# Interface substitutions in a minibinder against the Ada metal-binding domain

Target, a bacterial Ada DNA repair metal-binding domain-containing protein: MELLRSDGARWNAMVNKRLDGLDPFVIAVRTTGIYCRVGCPARTPHRENIVFMDSAGQAREAGFRACKRCRPDAGDLSPWRSARDR

Starting design, a 92-residue minibinder: SFDEEVDSIYDQFSDEDLDAFGRQEGSLSEAAALIRRLKAQGYSKDNVSEAISYMLEQYFDDELEEEEIEAALLRYVRRLGAGLRAVRAARQ

The site is made mostly of loops. On the target, a largely nonpolar patch of Val29, Thr32, Ile34, Ala42 and Pro45 is bordered by the basic residues Arg43, Arg65, Lys68 and Arg69, and by a polar edge at His46 and Asn49. The starting binder lays helix 4 across this patch, meets target Thr31 with helix 3 and the following loop, and pairs acidic side chains with the arginines.

All structures and effects reported here come from a structural model and remain plausible but untested predictions. Each mutant is compared with the template, the best design up to that point.

## Acidic contacts around the rim

The mutant carrying E30L, E57V and E70P shows reduced predicted binding. In the template, binder Glu30 forms a salt bridge with target Arg65, while binder Glu57 and Glu70 pair with target Arg43. The new Leu30 and Pro70 find no stable partners, and the binder adopts a different pose in which its Val57 rests against target Thr32 and Ile34. Lost charge pairing is a likely cause, although proline may also disturb helix 5.

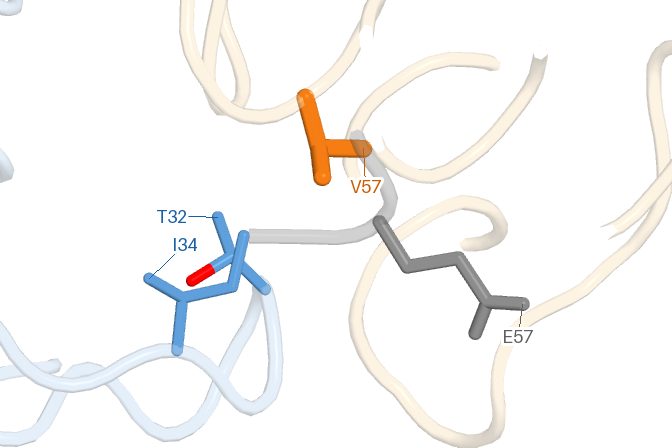
E57V is shown near target Thr32 and Ile34, with the old binder laid onto the new pose, the old side chain in gray, the new one in orange and target residues in blue. Only one of the repeated predictions is pictured each time, with dashes for its possible hydrogen bonds; the text follows the consensus of the predictions, so the two can differ.

Combining E50N, Q58Y and D62E also reduces predicted binding. In the template, binder Glu50 hydrogen-bonds to target His46 and Asn49, binder Gln58 to target Arg65 and the Lys68 backbone, and binder Asp62 pairs with target Arg69. The mutant cannot be placed reliably on the target, so it is unclear which of these polar interactions suffers.

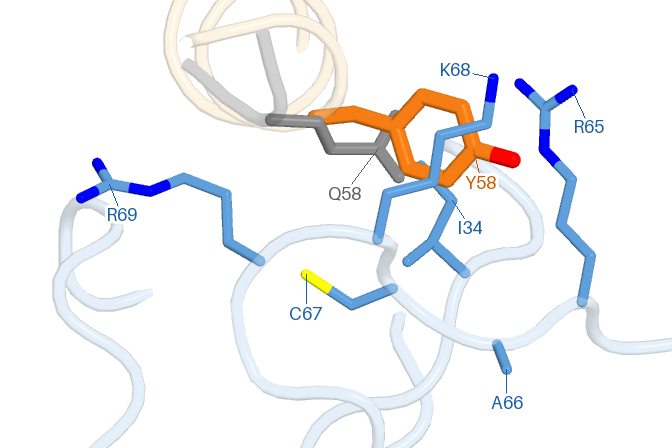
Q58Y is shown with target Ile34 and the segment from Arg65 to Arg69.

With E30P, E50D and Y59M, predicted binding is reduced, and the binding mode is again uncertain. Proline removes the charge that faced target Arg65 and may strain helix 3. Aspartate has less reach than glutamate toward target His46 and Asn49, and methionine lacks the hydroxyl of binder Tyr59, a hydrogen-bond partner of target Lys68. Any of these changes could contribute.

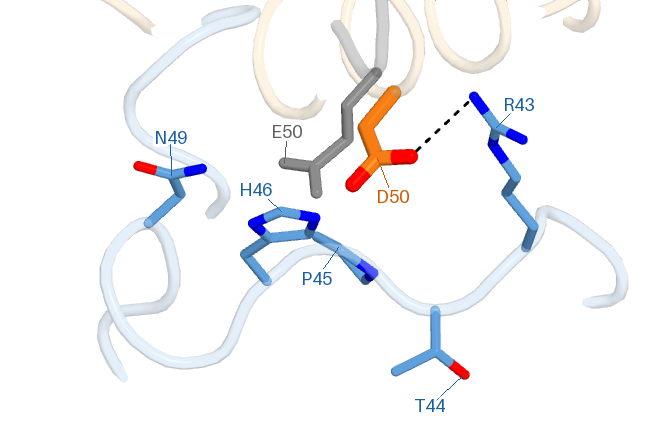
E50D appears beside target Arg43 to His46 and Asn49.

The substitutions L38R, E57Y and E70L greatly reduce predicted binding, leaving no dependable pose. Binder Glu57 and Glu70 are no longer there to pair with target Arg43, and a long cationic side chain replaces binder Leu38, which sat against target Thr31. The shift toward positive charge probably suits this basic surface poorly.

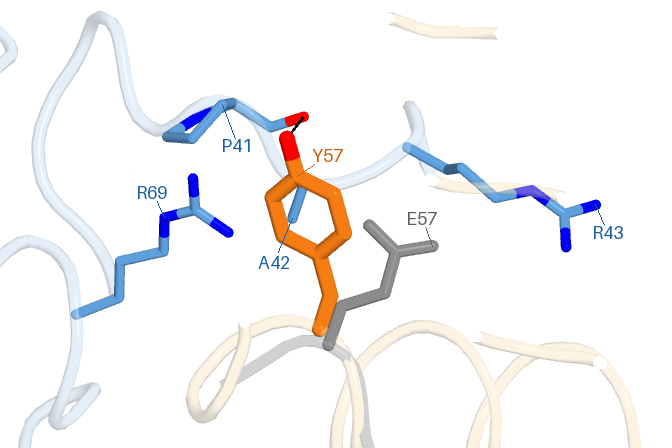
E57Y is drawn with target Pro41, Ala42, Arg43 and Arg69.

## Helix 4 and the target's Arg43 loop

E50N together with S53N leaves predicted binding essentially unchanged. Binder Asn50 gives up the glutamate's hydrogen bonds to target His46 and Asn49, but stays against His46 and bonds to the target Thr44 backbone. Binder Asn53 lies along target Arg43, which the serine only grazed. That arginine exchanges binder Glu57 for Asp3 as a salt-bridge partner, and binder Asp46 gains a hydrogen bond to target His46. Gains and losses appear to balance, and the template is retained.

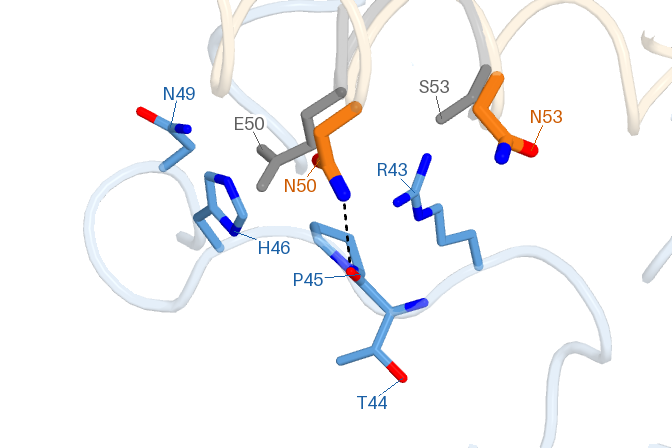
E50N and S53N are shown along target Arg43 to His46 and Asn49.

For E57D, E63L and L73K, predicted binding stays about the same. The shorter binder Asp57 trades the salt bridge with target Arg43 for a hydrogen bond to its backbone, contacts target Ala42, and bonds through its own backbone to target Arg69. Binder Leu63 settles against target Arg84, whereas binder Lys73 loses the leucine's marginal contact with target Arg43. The binder loop gains hydrogen bonds to target Arg69 and Ala83, but binder Tyr59 loses its bond to target Lys68. The rearrangement brings no clear benefit and is not kept.

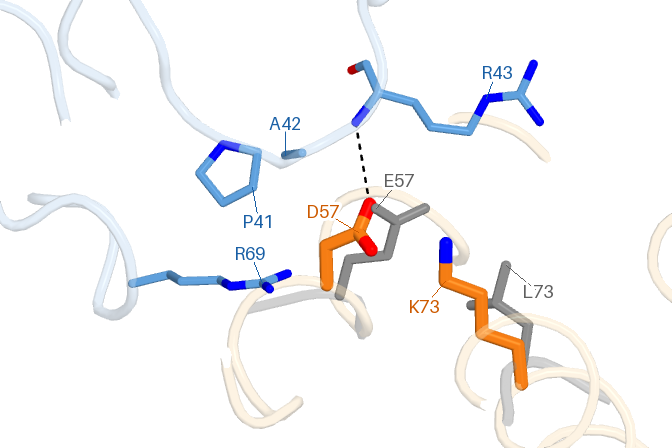
E57D and L73K appear with target Pro41, Ala42, Arg43 and Arg69.

The V48I, S53A and M55Q mutant is likewise about unchanged in predicted binding. Binder position 48 has no lasting target contact in either form, Gln55 remains peripheral, and Ala53 fits against the target's Arg43. A new hydrogen bond from binder Asn47 to target Glu48 may help offset the loss of the bonds from binder Glu30 and Gln58 to target Arg65. The starting design remains the template.

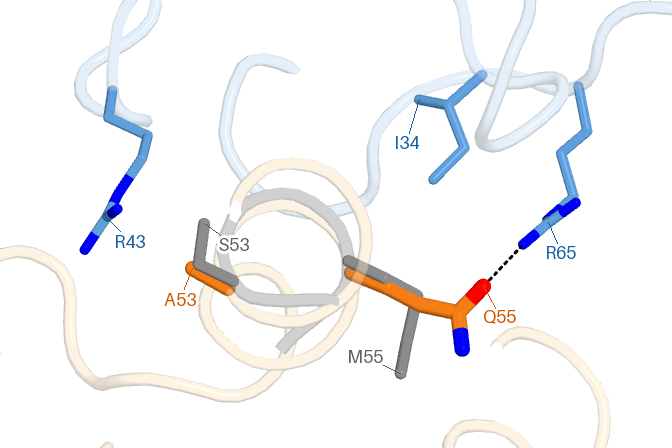
M55Q and S53A are drawn with target Ile34, Arg43 and Arg65.

## The flank at target Thr31

Introducing L38V, Y43I and E50S reduces predicted binding sharply, and the complex has no well-defined arrangement. Binder Leu38 and Tyr43 both lean on target Thr31 in the template, and smaller branched residues may fail to cover it. Serine is probably too short to reproduce the bonds from binder Glu50 to target His46 and Asn49. These effects cannot be separated.

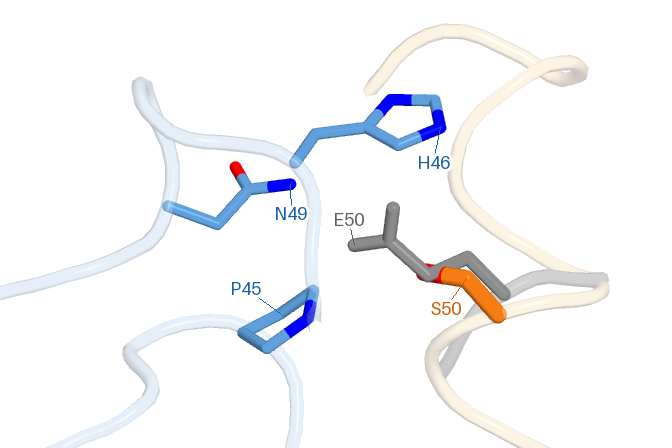
E50S is shown near target Pro45, His46 and Asn49.

E30D, L38P and Y43D together produce a large reduction in predicted binding. No reliable pose emerges, so the explanation rests on the template. Proline may break helix 3, aspartate at binder position 43 puts a charge where an aromatic ring met target Thr31, and binder Asp30 may fall short of target Arg65. This mutant and the preceding one both alter the packing around Thr31, suggesting that this flank matters.

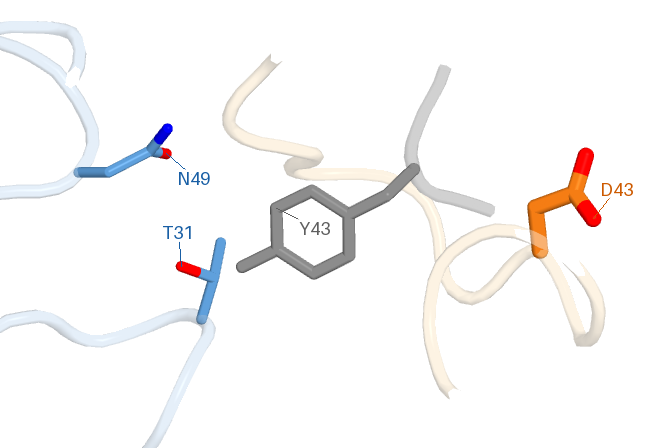
Y43D is shown with target Thr31 and Asn49, with the mutant laid onto the template's pose.

## The central patch and the loop after helix 4

With Y54M, E57Q and D62E, predicted binding is improved. Binder Tyr54 spread across the nonpolar patch, whereas the slimmer Met54 contacts target Val29 and Pro45. Binder Gln57 hydrogen-bonds to target Arg69, and binder Asp3 takes over the salt bridge to target Arg43. The longer binder Glu62 pairs with target Arg71 and Arg86 in place of Arg69, while binder Gln58 loses its bond to target Arg65.

A less bulky central residue and redistributed charge pairs may both help, but neither is isolated. Because D62E is tolerated here and E50N was tolerated earlier, Q58Y becomes the main suspect in the mutant that combined them. Y54M, E57Q and D62E all enter the template.

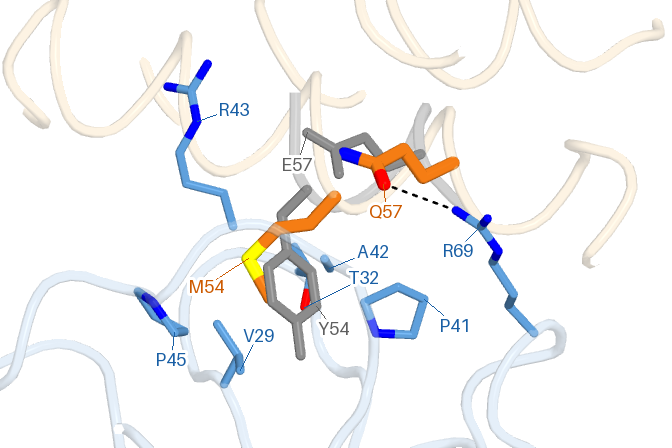
Y54M and E57Q appear among target Val29, Thr32, Pro41 to Arg43, Pro45 and Arg69.

On this template, F2L, A51K and D61P strongly reduce predicted binding. The original residues make only glancing contacts: binder Phe2 with target Arg43, binder Ala51 with target Thr31 and Thr32, and binder Asp61 with target Arg69. These do not explain so large an effect, and the mutant's placement is uncertain. Lysine may be too large for the space at position 51, or proline may distort the binder loop.

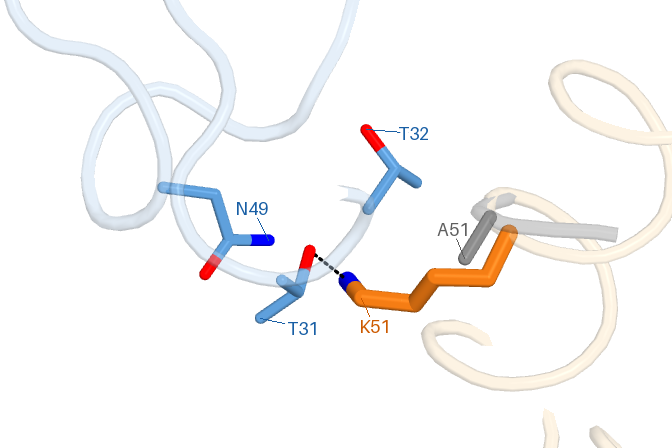
A51K is drawn beside target Thr31, Thr32 and Asn49.

The pair M54I and E63D improves predicted binding. Binder Ile54 keeps the contact with target Pro45 and exchanges target Val29 for Thr32 and Ala42. Binder Asp63 only brushes target Ala83, against which the glutamate rested. A compact, branched hydrophobic residue plausibly fits the patch better than flexible methionine, although E63D may contribute. Both substitutions are carried forward.

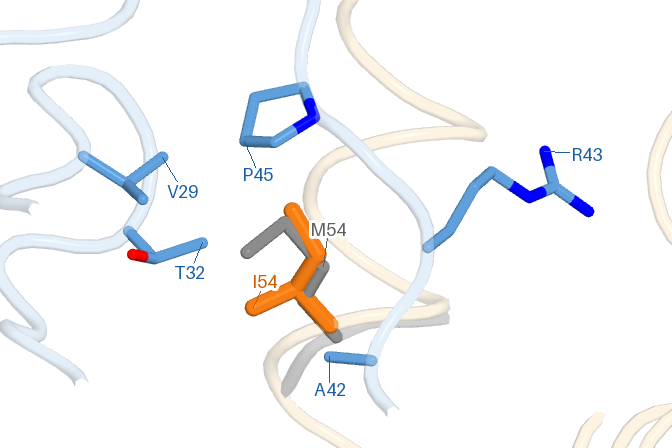
M54I is shown with target Val29, Thr32, Ala42, Arg43 and Pro45.

## Polar contacts along helix 4

When N47D, Q58E and E65S are combined, predicted binding is reduced. Binder Asp47 keeps the hydrogen bond to target Asn49 and adds one to His46, though it lies near the like-charged target Glu48. Binder Glu58 retains the glutamine's contacts and gains a salt bridge with target Arg65. In the binder loop, however, Ser65 cannot replace the glutamate's salt bridge with target Arg84, and binder Glu62 loses target Arg86. These losses may outweigh the gains on the helix.

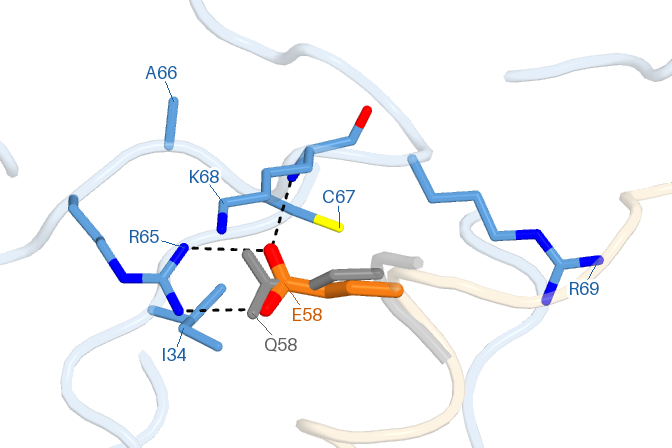
Q58E appears with target Ile34 and Arg65 to Arg69.

The N47D, S49A and E50N mutant has improved predicted binding. Binder Asp47 again bonds to target His46 and Asn49 despite the nearby Glu48. Binder Asn50 releases the glutamate's hydrogen bonds to those same residues and bonds to the target Thr44 backbone, still touching His46. Binder Ala49 loses a faint contact with target Arg43 but may stabilize the helix. Neither N47D nor E50N was part of an improvement before, so they may complement each other, with aspartate serving the partners that asparagine leaves. This mutant becomes the template.

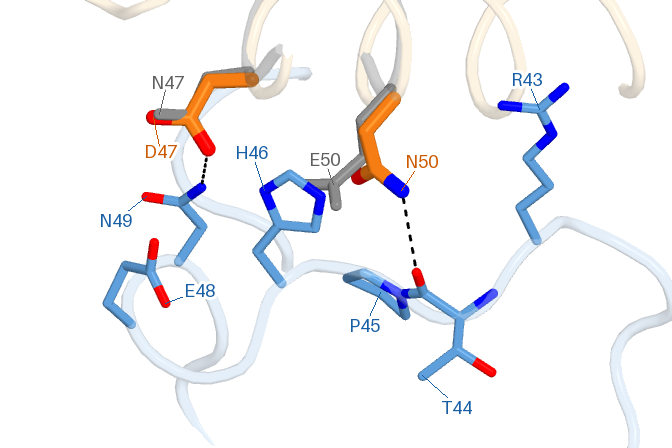
E50N and N47D are shown along target Arg43 to His46, Glu48 and Asn49.

S53H with A86R makes no appreciable difference to predicted binding. Binder His53 lies against target Arg43 as the serine did, and binder position 86 has no stable target contact before or after. Binder Ile54 shifts from target Ala42 to Arg43, and binder Gln58 loses its contact with target Ile34 and the bond to target Arg65 that it has in this template. The larger residue at position 53 seems to add little, and the template stands.

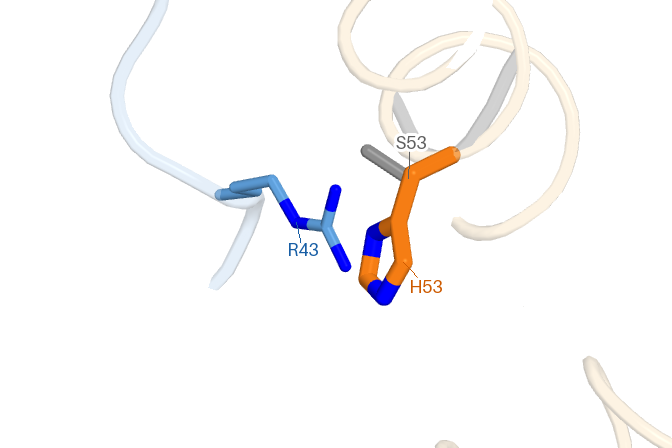
S53H is drawn next to target Arg43.

After S29A, S53H and Q58E, predicted binding is effectively unchanged. Binder position 29 stays out of the interface, His53 again meets the target's Arg43, and binder Ile54 makes the same shift. Binder Glu58 turns the hydrogen bond with target Arg65 into a salt bridge and keeps the bond to the target Lys68 backbone, but leaves target Ile34. The substitutions are not kept. With Q58E tolerated here and N47D already in the template, E65S is the likeliest cause of the reduction seen when the three were combined.

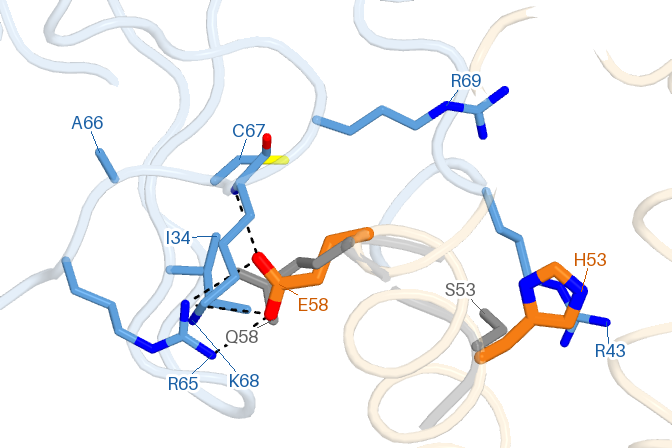
Q58E and S53H appear with target Ile34, Arg43 and Arg65 to Arg69.

## The complete interface

The best design overall: SFDEEVDSIYDQFSDEDLDAFGRQEGSLSEAAALIRRLKAQGYSKDDVANAISIMLQQYFDEDLEEEEIEAALLRYVRRLGAGLRAVRAARQ

It differs from the start by N47D, S49A, E50N, Y54I, E57Q, D62E and E63D. Its predicted binding is greatly improved, and its interface is modelled with confidence.

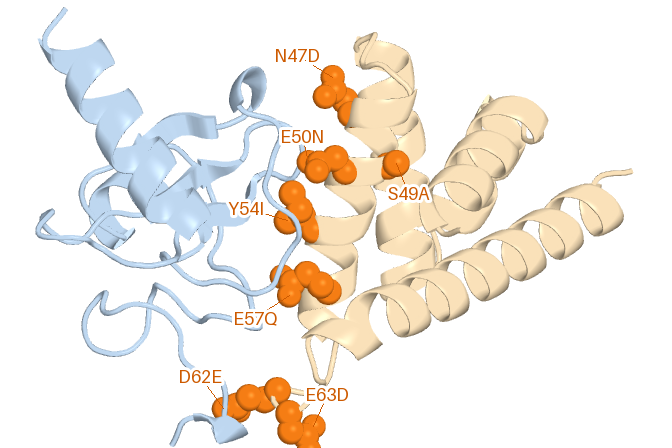
The whole final complex is shown with the target in pale blue, the binder in pale orange and side chains that differ from the start as orange spheres.

The predictions favor a compact hydrophobic center surrounded by polar and acidic groups. At binder position 54, isoleucine suits target Thr32, Ala42 and Pro45. On one side, binder Asp47 and Asn50 supply short hydrogen-bonding side chains for target His46, Asn49 and the Thr44 backbone. On the other, binder Gln57 lies against target Ala42 and Arg69, glutamine or glutamate at position 58 engages target Arg65 and the Lys68 backbone, and binder Tyr59 bonds to target Lys68. Binder position 53 accepts several side chains.

At the rim, the favored design keeps bulky Leu38 and Tyr43 against target Thr31. It also places acids opposite the arginines: binder Asp3 and Glu70 at target Arg43, binder Glu30 at target Arg65, and binder Glu65 at target Arg84.

Every mutant carries several substitutions, so these individual preferences are inferences. With that limit, the predictions argue against stripping the acidic rim, shrinking the residues that cover target Thr31, placing lysine at binder position 51 or tyrosine at 58, and introducing proline into the contacting helices or the loop after helix 4.